The chemical problem at this site is that charged and greasy groups sit side by side. The target, a DUF6455 domain-containing protein from Roseivivax, offers a mostly helical surface where arginines mix with proline, leucine, valine and tryptophan, and a binder has to accommodate both kinds.

Target sequence: MRPQPLGDPRRHLMRVRRMAKAIGADPAAARNSGVIEHAEWAEIVTRCRSCGAPERCDDWLDAHEESPDAMPGCLNARILEKLKP

Starting minibinder, 93 residues: DEEYEEEYAELFEADLESVDDLMAFIIIALNDLEIFAKDPNLSPSLRRRAVRIYRRLVIVYRNYEARDGYRELSKEEMRTIFNYEILLAEIAQ

Structure prediction before any mutation:
């Protein structure tokens, strides 16, 4: 089978949510206030699914309950920064 | 299989903490299903399954698009999501 599917969507959604929580971003508040829409949240998760380092991300998230910045190399670092209150 | 579906539903709802996460997941699933339905490398049977799940999942999306609050997915709605995840797993093999 050709390698076509991106990474597992539920796992990556949880990864993006954990990353947002660790750095103090609040995607739910941003969605409720109209800063982003559901489709944009889906795009952020889809971008995360293209990441080549999901296991490193999991290890980083396990080690960083809180962090001022996203993991180095996180594809969503810039957009998640904009979702901070 | 129905017992597995109930266990899946509990785990799924625990993993998706908000209506916004659920809506984003459904959008992602619809995009995946559209790709699967058009993928010439998948068998016709798999492509037809993708189309059937897509059509049902659109209905789930519409039901939640108009809501201003979270409600639990019905058994039929959760079954649709579960069928998407089963298809996704089969294709990844």
């Amino acid at each position: 089978m050709r390698p076509q599917p991106l990474g597992d969507p539920r796992r990556h959604l949880m990864r993006v949510r954990r990353m947002a929580k660790a750095i103090g971003a609040d995607p739910a508040a941003a969605r409720n206030s109209g800063v982003i829409e559901h489709a944009e949240w889906a795009e952020i998760v889809t971008r995360c699914r293209s990441c080549g380092a999901p296991e490193r991300c999991d290890d980083w998230l396990d080690a960083h309950e809180e962090s001022p910045d996203a993991m180095p190399g996180c594809l969503n670092a810039r957009i998640l920064e904009k979702l901070k209150p | 299989d129905e017992e597995y579906e109930e266990e899946y539903a509990e785990l799924f709802e625990a993993d998706l903490e908000s209506v916004d996460d659920l809506m984003a997941f459904i959008i992602i699933a619809l995009n995946d299903l559209e790709i699967f339905a058009k993928d010439p490398n998948l068998s016709p049977s798999l492509r037809r399954r993708a189309v059937r799940i897509y059509r049902r999942l659109v209905i789930v999306y519409r039901n939640y698009e108009a809501r201003d609050g979270y409600r639990e997915l019905s058994k039929e709605e959760m079954r649709t999501i579960f069928n998407y995840e089963i298809l996704l797993a089969e294709i990844a093999q």

All structures and binding effects here are computed, not measured. Each candidate makes replacements in the template, meaning the best design so far, which changes only where I say so.

## Candidate 1: position 35

Bottom line on I to A at position 35: predicted binding is essentially unaffected. Neither side chain at this helix 2 position keeps in touch with the target, so the extra bulk seems dispensable.

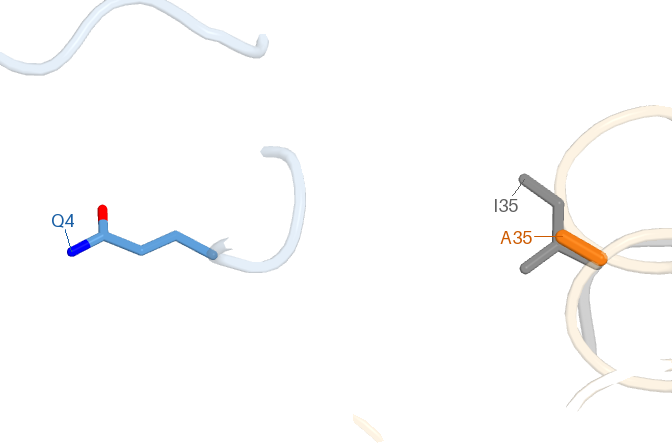
I to A at position 35 near target Q4, with the old side chain gray, the new one orange and the target blue. Each close-up shows one of several predicted models, with close polar atoms joined by dashes; some don't hold up in repeat predictions, and the text doesn't count them.

## Candidate 2: positions 12 and 85

Benchmarked against the template, F to R at position 12 with E to K at position 85 ranks lower for predicted binding. Target R10 loses its packing partner on helix 1, and its salt bridge to helix 4 gives way to a nearby positive charge. Either change could be responsible.

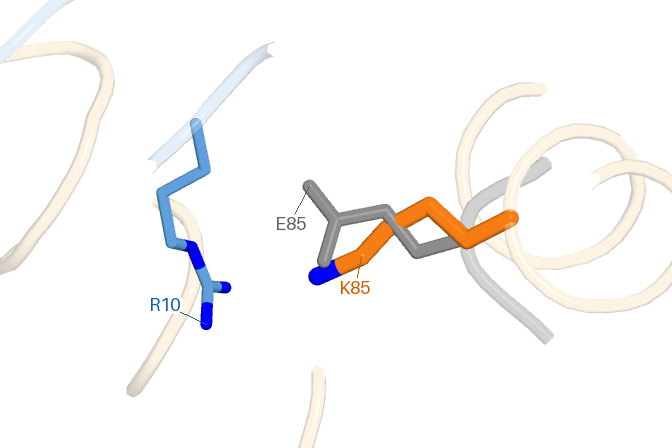
E to K at position 85, with target R10.

## Candidate 3: position 28

The outcome of I to L at position 28 is a predicted loss of binding. This helix 2 residue still meets target P9, A42 and V45, and adds T46. The contacts alone don't explain the drop; perhaps isoleucine's branching fits better.

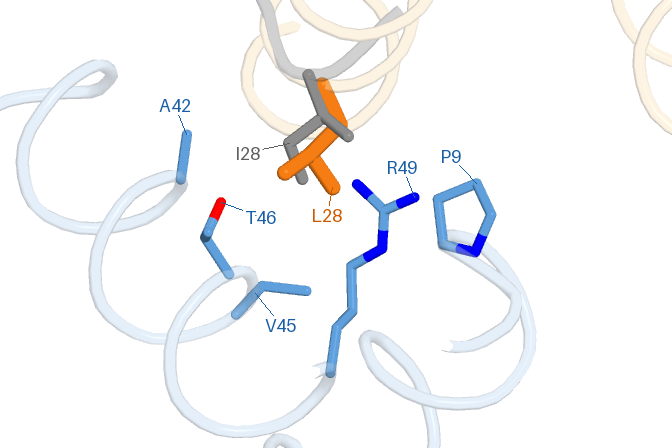
I to L at position 28, with target P9, A42, V45, T46 and R49.

## Candidate 4: positions 21 and 27

D to I at position 21 with I to M at position 27 appears severely detrimental to modelled binding. In the template's helix 2, D21 salt-bridges target R17 and hydrogen-bonds to W41, while binder I27 rests against target H38 and A42. Isoleucine can make neither polar bond, a plausible cause, but this candidate cannot be placed reliably, so its contacts are unknown.

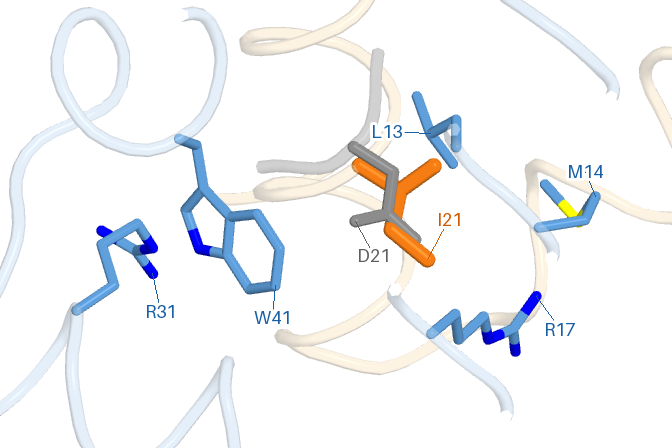
D to I at position 21, with target L13, M14, R17, R31 and W41.

## Candidate 5: positions 20 and 21

If D to E at position 20 and D to Q at position 21 are introduced, binding is expected to weaken sharply. Both longer side chains still touch the target, but the salt bridges to its R31 and R17 disappear, as do the hydrogen bonds to its H38 and W41. Keeping a charge at position 20 is apparently not enough to hold this network together.

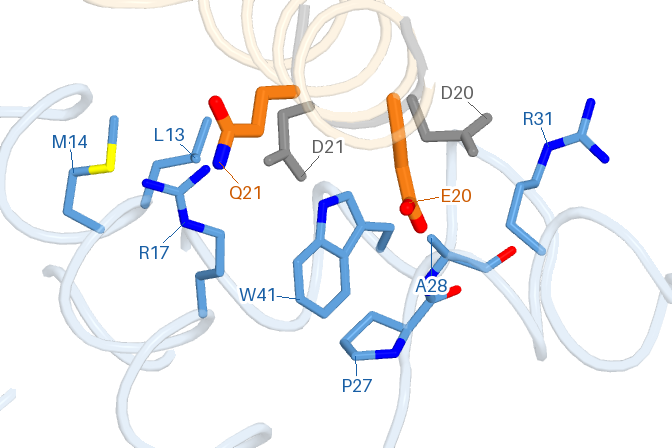
D to E at position 20 and D to Q at position 21, with target residues including R17, R31 and W41.

## Candidate 6: position 41

Bottom line on N to S at position 41: computed binding hardly moves. This loop asparagine only grazes target M1 and R2, so serine gives up little in losing them.

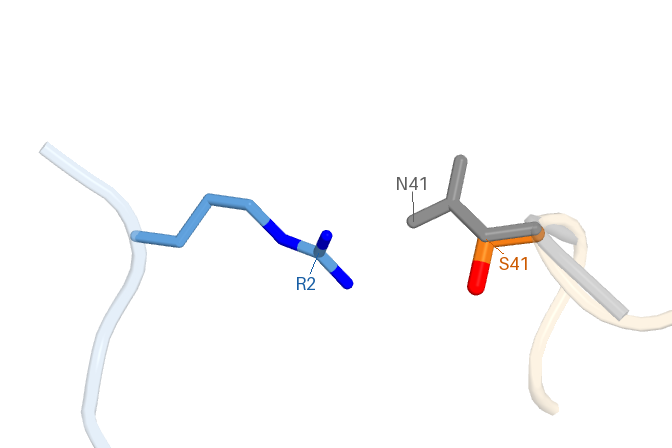
N to S at position 41, with target R2.

## Candidate 7: position 11

Against the template, L to S at position 11 ranks higher for predicted binding. The helix 1 leucine has no lasting target contact, and serine only brushes target R10. A small polar group may suit that charged edge, though so faint a contact explains little. This becomes the template.

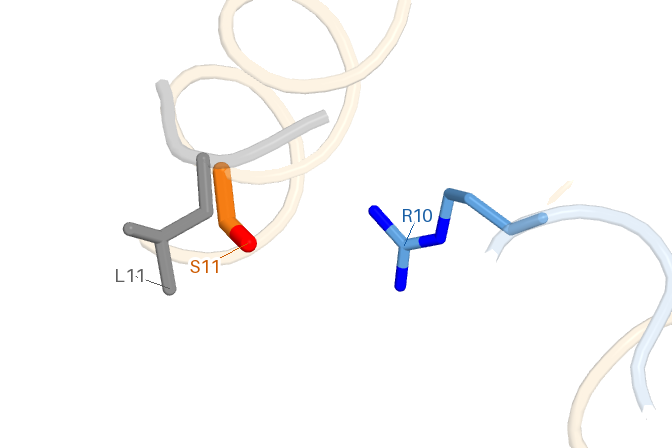
L to S at position 11, with target R10.

## Candidate 8: positions 18 and 65

The outcome of S to N at position 18 with E to A at position 65 is no real change in predicted binding. Loop position 18 loses only a glancing touch on target R31, and position 65 in helix 3 engages the target in neither form.

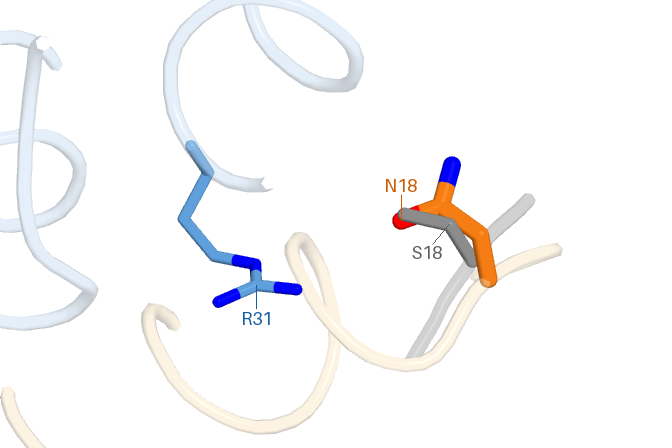
S to N at position 18, with target R31.

## Candidate 9: position 12

F to N at position 12 appears detrimental to modelled binding. The ring's packing against target R10 is traded for a hydrogen bond involving backbone, and neighbouring contacts shuffle, with binder L16 leaving target L13. A broad aromatic face probably suits this arginine better.

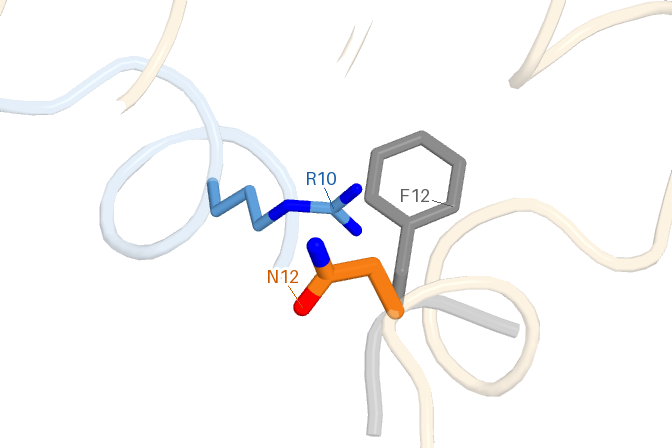
F to N at position 12, with target R10.

## Candidate 10: position 67

With R to N at position 67, binding is expected to stay about the same. Neither loop residue holds onto the target. Binder D15 stops packing against target R10, at no evident cost.

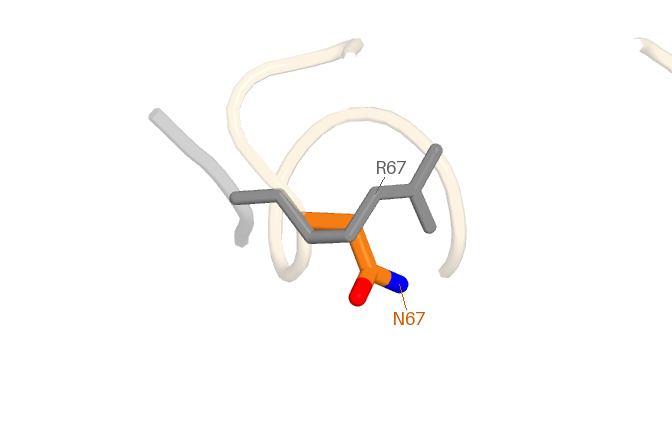
R to N at position 67, with no target residue close enough to draw.

## Candidate 11: positions 4 and 73

Bottom line on Y to E at position 4 with L to P at position 73: poorer predicted binding. These positions, in helix 1 and a loop, lie off the interface before and after, and binder S11 even gains a hydrogen bond to target R10. The contacts offer no explanation, though the binder's own fold might suffer.

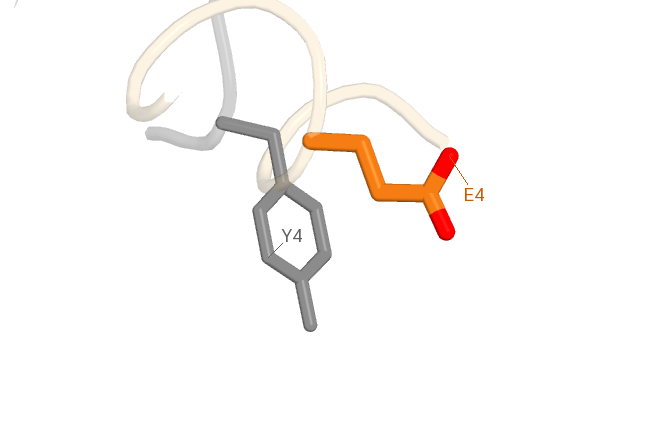
Y to E at position 4, with no target residue within drawing range.

## Candidate 12: positions 15 and 23

Compared with the template, D to L at position 15 with M to S at position 23 ranks far lower for predicted binding. Leucine in helix 1 lies against target R10, L13 and M14 but cannot keep the R10 salt bridge. Serine in helix 2 retains contact with target H38 and adds a hydrogen bond. I suspect the lost charge, though the pair doesn't isolate it.

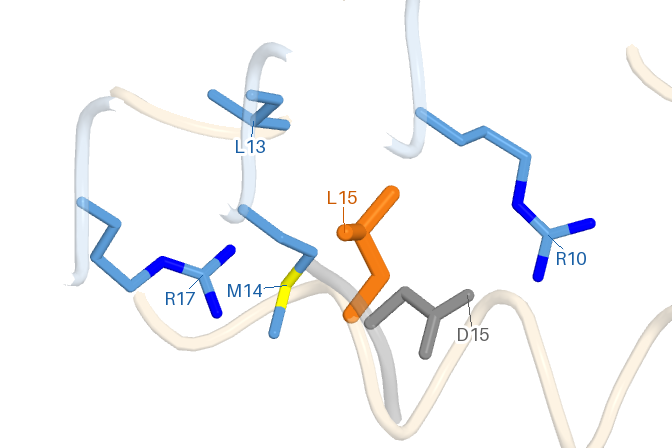
D to L at position 15, with target R10, L13, M14 and R17.

## Candidate 13: positions 15 and 23

The outcome of D to N at position 15 with M to Q at position 23 is a computed loss of binding. Asparagine, similar in shape but neutral, only skims target R10, while glutamine adds a hydrogen bond to target H38. Charge is again a suspect, but contacts around target R17 also rearrange, and both candidates at these positions remove binder M23.

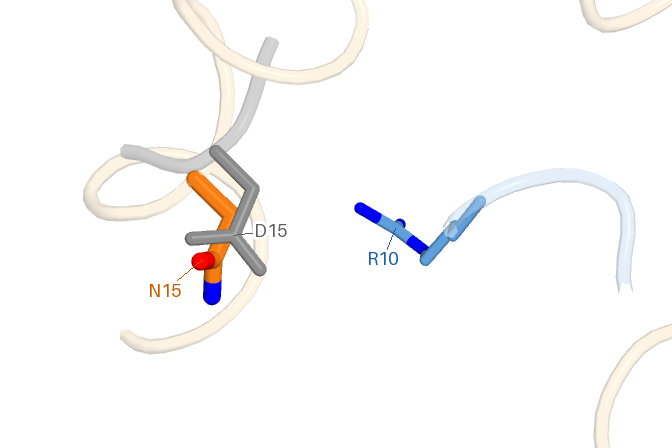
D to N at position 15 beside target R10, with the old binder laid onto the new pose.

## Candidate 14: positions 8 and 84

Y to S at position 8 with Y to W at position 84 appears strongly detrimental to predicted binding. Position 8 in helix 1 loses a faint touch on target R10, while tryptophan in helix 4 sits on target P9 as tyrosine does. Binder L16 also leaves target L13, but these modest changes hardly account for so large a drop.

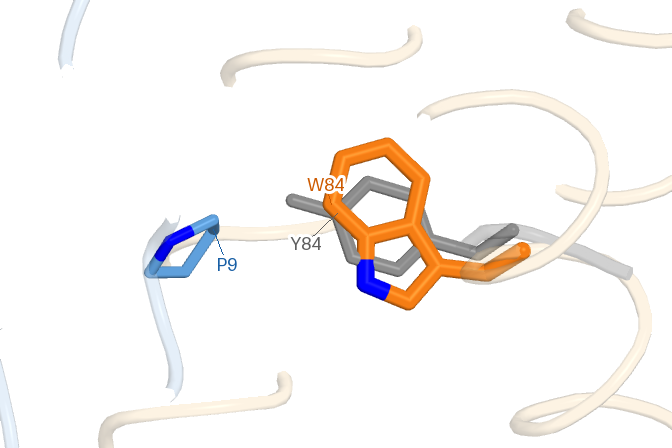
Y to W at position 84, with target P9.

## Candidate 15: positions 39 and 84

Introduce D to R at position 39 and Y to L at position 84, and binding is predicted to weaken. Loop position 39 lets go of target R2, possibly through repulsion, and leucine misses target P9. Aromatic rings often stack well on proline, so either loss could matter.

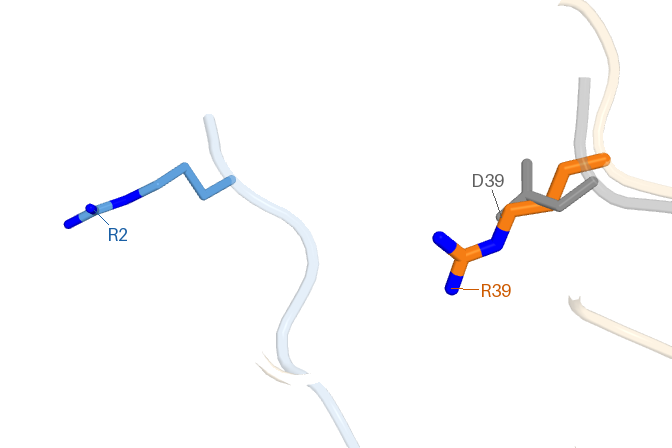
D to R at position 39, with target R2.

## Candidate 16: positions 15 and 28

Bottom line on D to R at position 15 with I to L at position 28: much poorer modelled binding. The salt bridge to target R10 becomes a meeting of like charges, and position 28 trades target P9 for T46. The leucine alone costs less on the earlier template, suggesting that the charge reversal adds harm.

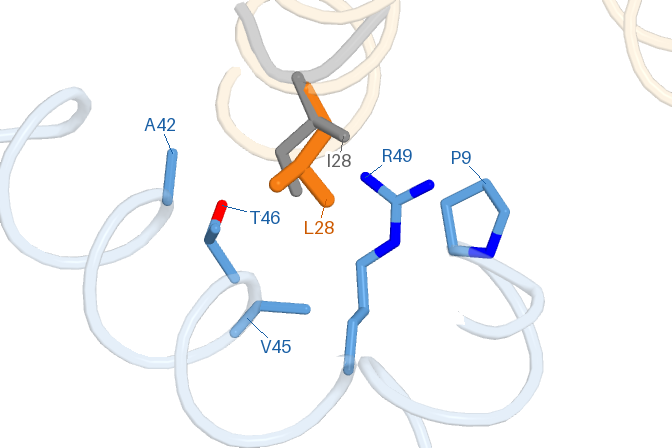
I to L at position 28, with target P9, A42, V45, T46 and R49.

## Candidate 17: positions 14 and 17

Benchmarked against the template, A to R at position 14 with E to G at position 17 ranks higher for predicted binding. Position 14 in helix 1 has no stable target contact either way, and glycine gives up packing and a salt bridge with target R17. Binder L16 gains contact with target R10, perhaps because glycine lets the loop resettle, but neither replacement can be credited alone. Both are kept.

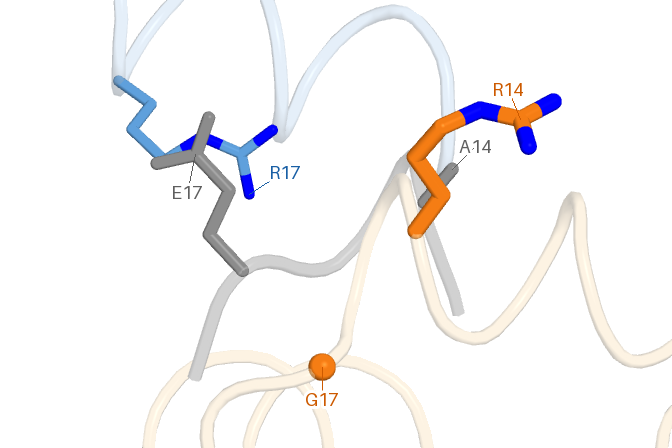
E to G at position 17 and A to R at position 14, with target R17.

## What the predictions favor

The best design is candidate 17, carrying L to S at position 11, A to R at position 14 and E to G at position 17. Its predicted binding is far better than the start's, and its interface is modelled with confidence.

Final sequence: DEEYEEEYAESFERDLGSVDDLMAFIIIALNDLEIFAKDPNLSPSLRRRAVRIYRRLVIVYRNYEARDGYRELSKEEMRTIFNYEILLAEIAQ

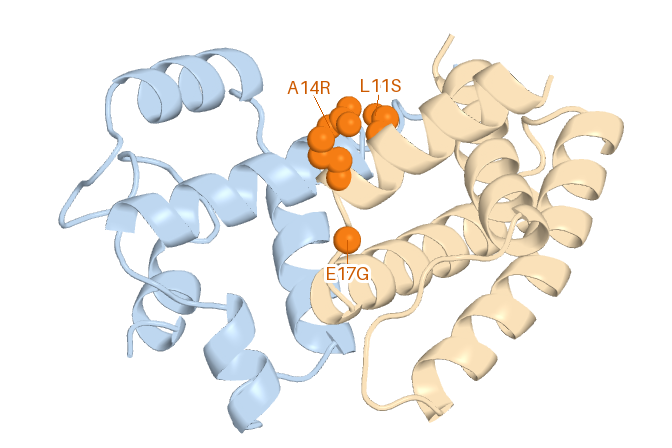
The final complex, target pale blue and binder pale orange, with side chains that differ from the start as orange spheres.

The predictions favor acids placed against particular arginines: binder D15 and E85 at target R10, and binder D21 at target R17 and W41. Binder D20 adds a hydrogen bond to target H38. These acids are only ever replaced in pairs of edits, so their individual weights are inferred. Binder D32 pairs with target R49 but is untested.

For packing, the models favor an aromatic F12 against target R10 and isoleucine at position 28 against target P9, A42 and V45. Binder F25, Y84 and L88 also surround target P9, while the nonpolar binder residues M23, A24 and I27 cover the target helix from H38 to A42. At the edge, the preference is for serine at position 11 and the R14/G17 pair, so not every salt bridge needs preserving.

On these predictions, avoid neutralizing or reversing the central acids, swapping F12 for a polar residue, or treating leucine as equivalent to I28, and be cautious about replacing Y84.